Interviewer: The target is acetylglutamate kinase from Pseudomonadota: MSITRNQAHNIASVLSEGLPYIQRFYGKTIVIKYGGAVMSRMPLKNGFARDIALMKLVGMNPVIIHGGGPQIGKELRKYGLKSKFVSGFRVTNKKTMKVVKRVLGKEVNGELVGLIKKYGAKSISTTNLNKLIIKASKLKTEDEVDLGLVGRVNSVKKEEIKKIINKGLIPVIPPLGYNRLGECLNINADLVAGKVASSLKSEKLILLTDVEGIKDKNNDLLSRITLKQASKLISSGIVLDGMKPKLESCLQAINSGVKSCHIIDGRLPHAVLLEVLTDEGVGTLISSE

The starting minibinder is: MRFVIDVSAYPGGNTPEYKPFVQKAFSYAKEFLARTKGMSLEERLEAIERELEKLDESNLEELFIARYLKALYLLLEYALELREAARRR

A model of the two together, with the target as the first chain:
């Protein structure tokens, strides 16, 4: 499917409609999880970085958390290491963690920092700062199965992130946290993004996904939902599997002071820009009201 | 594009003292869109370039105007790129 003529018309309309939104969000923090299909193709990567630079240019403060599961898997195969998954988590021993840390903390992170620089904005990798920023502890399953160096976020030191923002830099945060013992832990990127957004009480949390957004029982995209509607979608079983924890992270973030959450299709070029700058948007907006 | 985007050339962060300059720059950009309403995307890009040539970025008020005209230029360029991609089909 090409970029349709309707999509081109919608982007032209963004130019006439977008200035009020740029004015509204001046000085506001917007937390964005970069992952999924947007990371699979260079044109989408470039478009994302260009849109982030535009947001910074006009005075918004983007904060980026990234994923990298497929990139980890590819690199592990080079070393002949097979991945074991328990309840959807990659079991991460010390050997696996060396690969995870390099892929997430250096390779994926460094590529995005480079792309943002290409488009005229300055960003900083927090890989070497995450020991101060993301406090974590090991995650265990219901059966107390040891997943190794897989973690959950205990707290986020928002003042370290604010220092970066106040220098005019874009934080680029890998999903790595540290426990009391100084061990590096692999953490789900959507959970890190939710906790970062909650800590900052950001204006928005945007999750780039591989799907259009939240759909109802008739498979129609829900462009706007409230907390009550989102809870009902979960309890009624309409929202299942991988979307359920994403939506739960959004609910938790909004209850913690985040103004809105957005689940958008990372396959759509300029999805972040269209979601922020248009009335209609391109995905699902979740808000308290 | 006849200029380079360097975000560090503009005051960053949440600096309340710059809010009046931001508001004036938004008003300028809105008026620009209104007076170019009948122009093609290409004509609007050229009009922005001419406006930018007239601005003195050593003047703080005009620096903010230039900032948001450059942002508008990027949005117009995106629209043009997507139109061209659709035409190749």
């Amino acid at each position: 499917m090409s970029i349709t003529r309707n999509q081109a018309h919608n982007i032209a309309s963004v130019l006439s409609e977008g200035l009020p939104y740029i004015q509204r969000f001046y000085g506001k923090t917007i937390v964005i999880k970069y992952g999924g299909a947007v990371m699979s193709r260079m044109p989408l990567k470039n478009g994302f970085a260009r849109d982030i630079a535009l947001m910074k240019l006009v005075g918004m403060n983007p904060v980026i958390i990234h994923g990298g599961g497929p990139q980890i898997g590819k690199e592990l195969r080079k070393y002949g290491l097979k991945s074991k998954f328990v309840s959807g988590f990659r079991v991460t021993n010390k050997k696996t963690m060396k690969v995870v840390k390099r892929v997430l903390g250096k390779e994926v992170n460094g590529e995005l920092v480079g792309l943002i620089k290409k488009y005229g904005a300055k960003s900083i990798s927090t890989t070497n700062l995450n020991k101060l920023i993301i406090k974590a502890s090991k995650l265990k399953t219901e059966d107390e199965v040891d997943l190794g160096l897989v973690g959950r976020v205990n707290s986020v030191k928002k003042e370290e992130i604010k220092k970066i923002i106040n220098k005019g830099l874009i934080p680029v945060i890998p999903p790595l946290g540290y426990n009391r013992l100084g061990e590096c832990l692999n953490i789900n990127a959507d959970l890190v993004a939710g906790k970062v957004a909650s800590s900052l009480k950001s204006e928005k949390l945007i999750l780039l996904t591989d799907v259009e957004g939240i759909k109802d029982k008739n498979n129609d995209l829900l462009s706007r939902i409230t907390l009550k509607q989102a809870s009902k979608l979960i309890s009624s079983g309409i929202v299942l599997d991988g979307m359920k924890p994403k939506l739960e992270s959004c609910l938790q973030a909004i209850n913690s002071g985040v103004k809105s959450c957005h689940i958008i299709d990372g396959r759509l070029p300029h999805a972040v820009l269209l979601e922020v700058l248009t009335d209609e948007g391109v995905g699902t907006l979740i808000s308290s009201e | 594009m006849r200029f380079v985007i360097d975000v560090s050339a503009y005051p960053g962060g949440n600096t309340p003292e710059y809010k009046p300059f931001v508001q004036k720059a938004f008003s300028y950009a809105k008026e620009f869109l209104a007076r170019t309403k009948g122009m093609s995307l290409e004509e609007r890009l050229e009009a922005i370039e001419r406006e930018l040539e007239k601005l003195d970025e050593s003047n703080l008020e005009e620096l903010f105007i230039a900032r948001y005209l450059k942002a508008l230029y990027l949005l117009l360029e995106y629209a043009l790129e997507l139109r061209e991609a659709a035409r190749r089909r």

All structures and effects here come from comparing computed models, not from measurements.

The first round is R89->H. What happens?

Designer: R89, at the binder's tail, only grazes target S2. Predicted affinity holds steady, so the starting design remains the template. Histidine rests against S2 and binder L75 reaches target V14, apparently adding little.

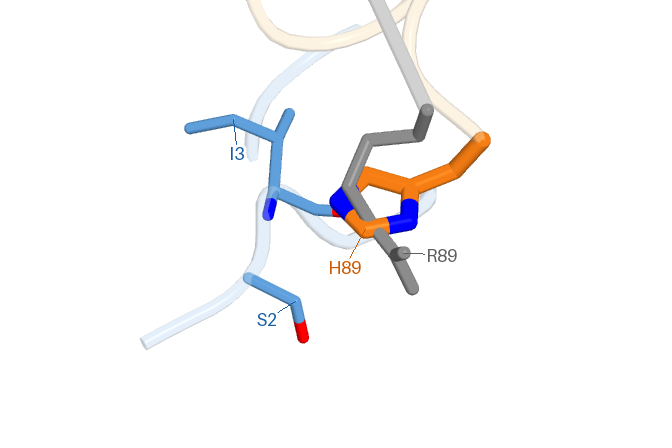
R89->H beside target S2 and I3, with the old side chain gray, the new one orange and target residues blue. Dashes in these pictures mark polar contacts in a single prediction; a bond that most other predictions lack is treated as absent in the text.

Interviewer: What about Y78->S together with R89->H?

Designer: Y78, on binder helix 3, lies against target H270 and L273, while R89 skims S2. The calculation has no real preference, and the template stays. Serine hydrogen-bonds to target R50 and H270, and histidine again meets S2. Polar bonds may make up for the missing ring.

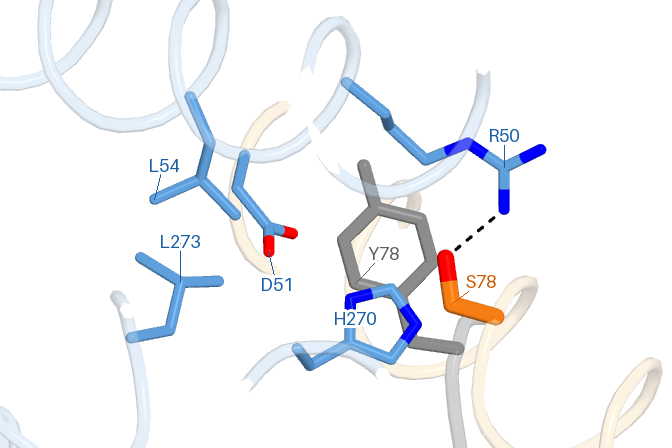
Y78->S among target R50, D51, L54, H270 and L273.

Interviewer: And V22->I with A29->G, on helix 1?

Designer: V22 touches target Y26, and A29 touches target L19. The pair is disfavored by the calculation. Isoleucine keeps Y26, but glycine lets go of L19, and binder Y68 loses target V58. Glycine might also loosen the helix, though neither mutation is tested alone.

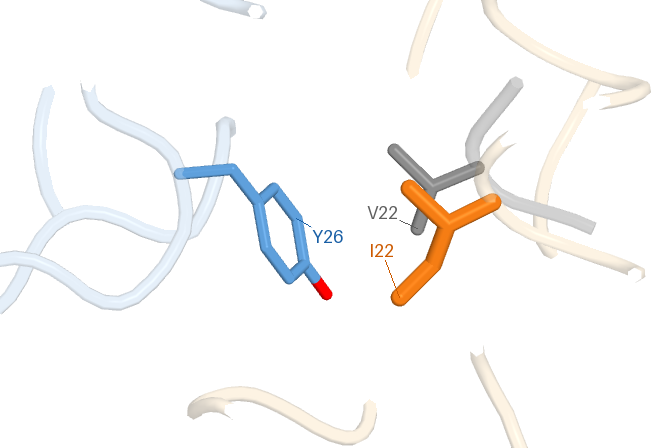
V22->I next to target Y26.

Interviewer: How does L75->F fare?

Designer: L75, on helix 3, sits against target L54. Predicted affinity falls. Phenylalanine keeps L54 and adds target L15, I22 and V58, while binder N14 slips off target G27. The broader contact doesn't explain the decline; perhaps the ring crowds this hydrophobic patch.

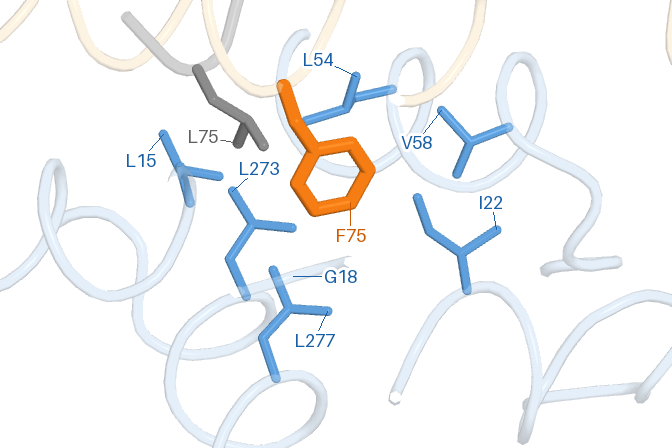
L75->F with target residues including L15, I22, L54 and V58.

Interviewer: What comes of F26->L plus A29->F?

Designer: On helix 1, F26 covers target L19, I22 and Q23, and A29 shares L19. The calculation disfavors this combination. Leucine retains only Q23, while the new phenylalanine meets target L19 and P20. A ring one turn along seems a poor substitute for the original.

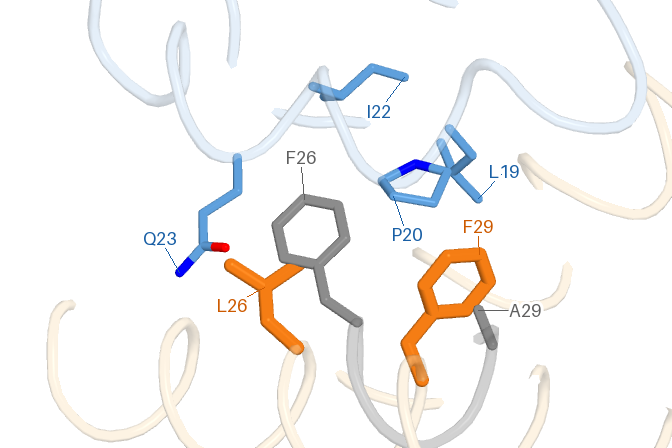
F26->L and A29->F facing target L19, P20, I22 and Q23.

Interviewer: Next is D6->F with R67->H.

Designer: D6, in a binder loop, brushes target G120. R67, on helix 3, leans on target L57 and hydrogen-bonds to its backbone. Here predicted affinity drops. Phenylalanine gains no real contact, histidine touches L57 without the bond, and binder Y10 leaves L57. Arginine's reach may be needed.

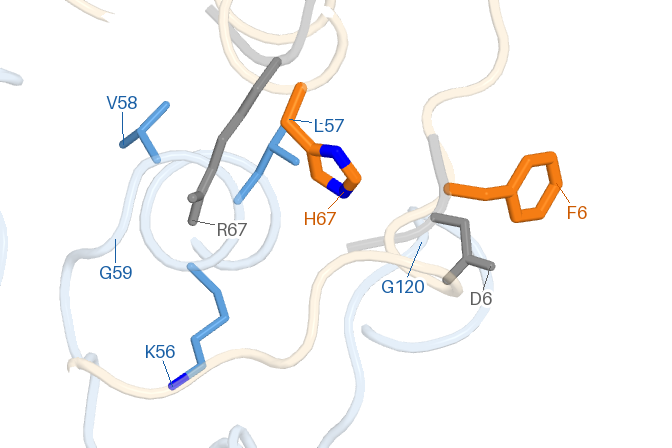
R67->H and D6->F with target K56 through G59 and G120.

Interviewer: What do S8->I and L41->F do?

Designer: S8, in that same loop, contacts target K122; L41, on helix 2, scarcely reaches target L15. Together they are disfavored by the calculation. Isoleucine finds no lasting partner, and phenylalanine only skims target A12, S13 and S16. The backbone hydrogen bond between binder V7 and target G120 disappears, along with Y10 and N14 packing, suggesting a displaced binder loop.

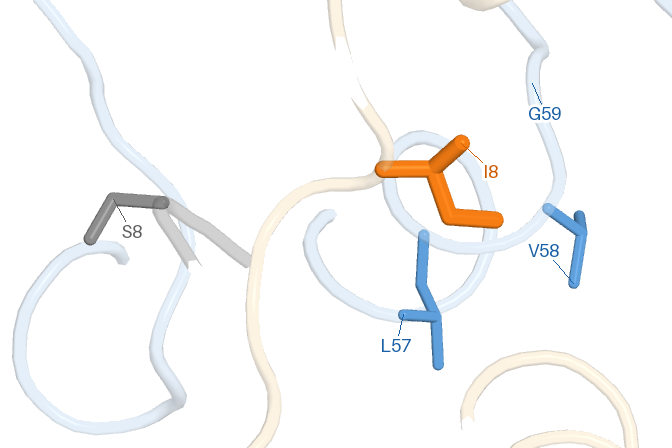
S8->I shown with target L57, V58 and G59.

Interviewer: And F26->H with E81->Q?

Designer: F26 spans target L19, I22 and Q23, and E81, on helix 3, forms a salt bridge with target R50. Predicted affinity falls, leaving the starting design as the template. Histidine keeps L19 and hydrogen-bonds to Q23 but loses I22, while neutral glutamine gives up the bridge. Either loss could matter.

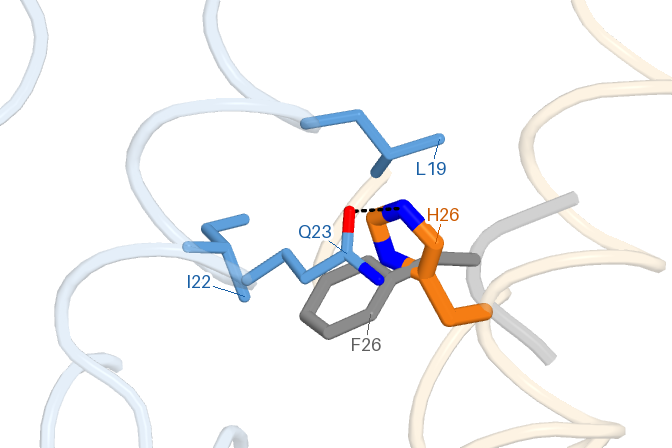
F26->H against target L19, I22 and Q23.

Interviewer: How about Y78->R alone?

Designer: The tyrosine rests on target H270 and L273. Predicted affinity rises, and this becomes the template. Arginine keeps both contacts, hydrogen-bonds to the backbone of target R50 and forms a salt bridge with target D51. Binder E77 also pairs with R50. These gains probably outweigh having two positive side chains close together.

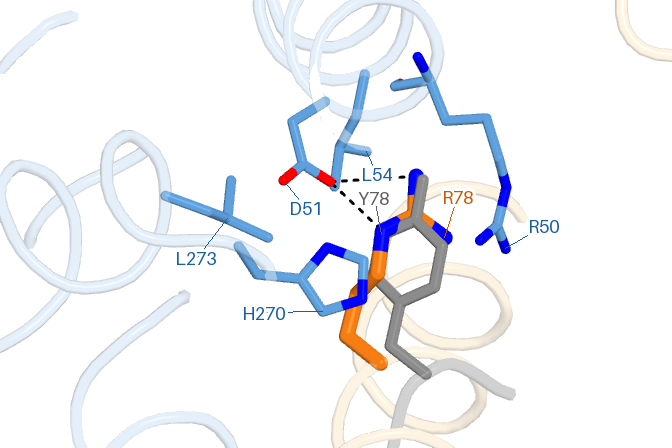
Y78->R among target R50, D51, L54, H270 and L273.

Interviewer: From there, what about R78->W with R89->S?

Designer: R78 engages target R50, D51, H270 and L273, while R89 now brushes target Q7. The calculation strongly disfavors the pair. Tryptophan contacts target I11, H270 and L273, with a hydrogen bond to H270, but abandons R50 and D51. Serine holds nothing consistently. Leaving R50 and D51 is a plausible cause, though the tail mutation may contribute.

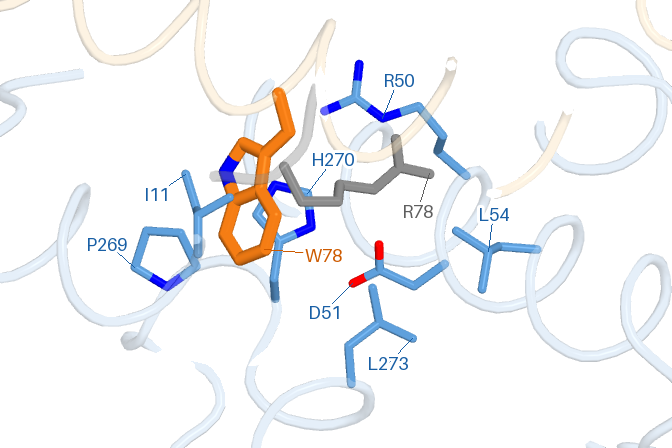
R78->W with target residues including I11, R50, D51, H270 and L273.

Interviewer: What happens with E84->R and R89->L?

Designer: E84, on helix 3, has no stable target partner, and R89 hardly meets target Q7. This round is favored by the calculation, so both mutations join the template. R84 remains unengaged, while leucine settles against target R5. Elsewhere, binder R44 forms a salt bridge with target E17, and the backbone of binder G12 bonds to target Y26. Better tail packing may help, but the credit can't be divided.

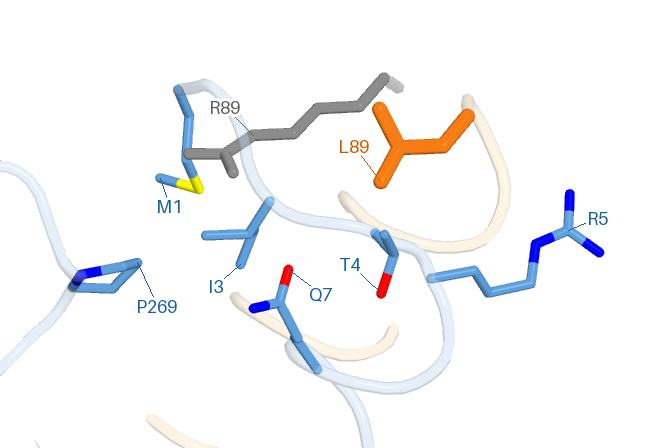
R89->L near target M1, I3, T4, R5, Q7 and P269.

Interviewer: And G13->P with L74->I?

Designer: G13, in a binder loop, lightly touches target Y26, G27 and G59; L74, on helix 3, contacts target L54. Predicted affinity goes down. Proline presses on Y26 and G59, and isoleucine keeps L54, but binder G12 loses its bond to Y26. Proline may restrict a backbone shape that glycine allows.

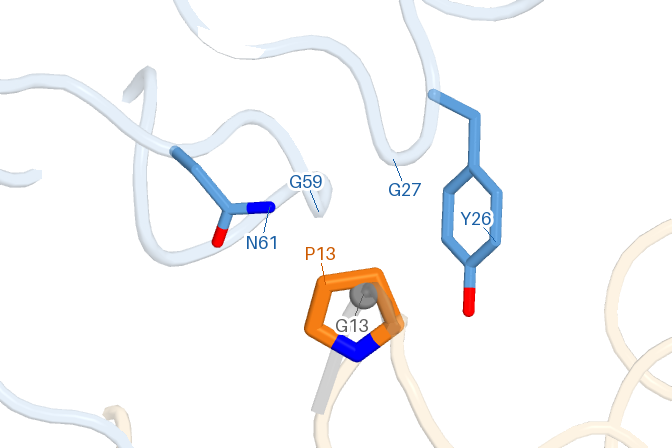
G13->P beside target Y26, G27, G59 and N61.

Interviewer: How does D6->N with R78->M turn out?

Designer: D6 grazes target G120, while R78 bonds to target R50 and D51 and touches H270. Predicted affinity is essentially unchanged, so the template stands. Asparagine stays peripheral, and methionine lies along target R50, H270 and L273. Nonpolar packing and relief from charge repulsion may offset the lost bonds.

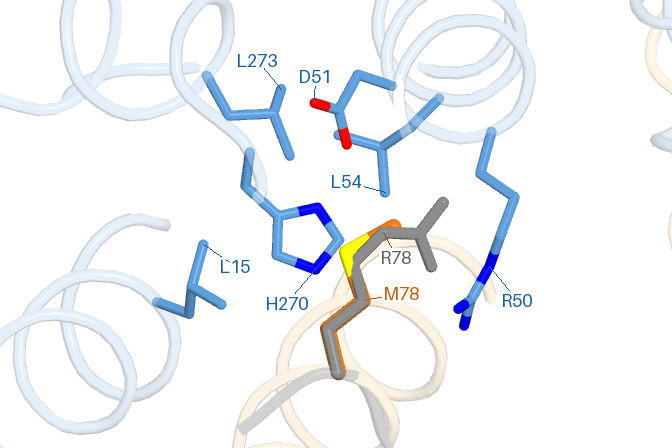
R78->M among target L15, R50, D51, L54, H270 and L273.

Interviewer: What about L74->I with R78->M?

Designer: L74 sits on target L54, and R78 holds target R50, D51 and H270. The calculation favors this pairing, which becomes the template. Isoleucine retains L54, methionine again meets target R50, H270 and L273, and binder L33 gains target P20. Neither mutation brings a gain with its earlier partner, so these neighbors, a helical turn apart, may fit best together. The contacts alone don't settle it.

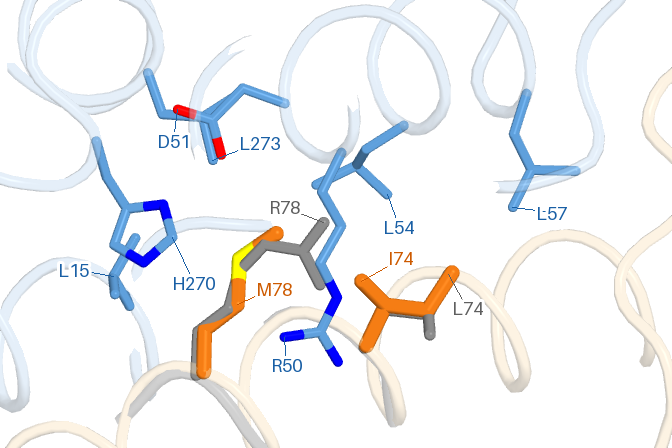
R78->M and L74->I with target residues including R50, L54, H270 and L273.

Interviewer: Which design comes out best overall?

Designer: That one, carrying L74->I, Y78->M, E84->R and R89->L. Its predicted affinity is far above the starting design's, and its interface is modelled with confidence: MRFVIDVSAYPGGNTPEYKPFVQKAFSYAKEFLARTKGMSLEERLEAIERELEKLDESNLEELFIARYLKALYILLEMALELRRAARRL

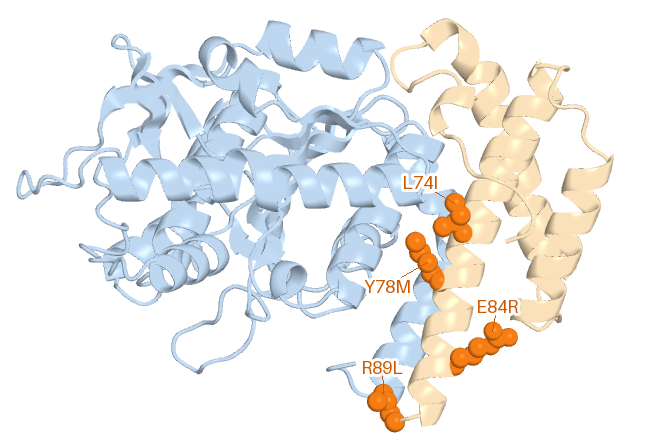
The whole final complex, with the target pale blue, the binder pale orange and side chains that differ from the start as orange spheres.

Interviewer: So what does this target want from a binder?

Designer: The predictions favor a hydrophobic center with polar anchors around it. On binder helix 3, that means medium-sized nonpolar side chains: I74 and L75 against target L54, and M78 along target R50, H270 and L273. Long, flexible residues do best at position 78, where arginine also serves. On helix 1, they favor phenylalanine at 26, over target L19, I22 and Q23.

The modelled anchors include binder R67 and Y68 bonding to the target backbone at L57 and V58, binder E77 and E81 pairing with target R50, and binder R44 with target E17. The binder's early loop makes backbone bonds from V7 to target G120 and from G12 to target Y26, while its tail leucine rests on target M1 and R5.

The predictions argue against phenylalanine at binder position 75. Less certainly, because the mutations come in pairs, they also disfavor tryptophan at 78, glycine at 29, replacing F26, shortening R67, neutralizing E81, and disturbing the loop with isoleucine at 8 or proline at 13.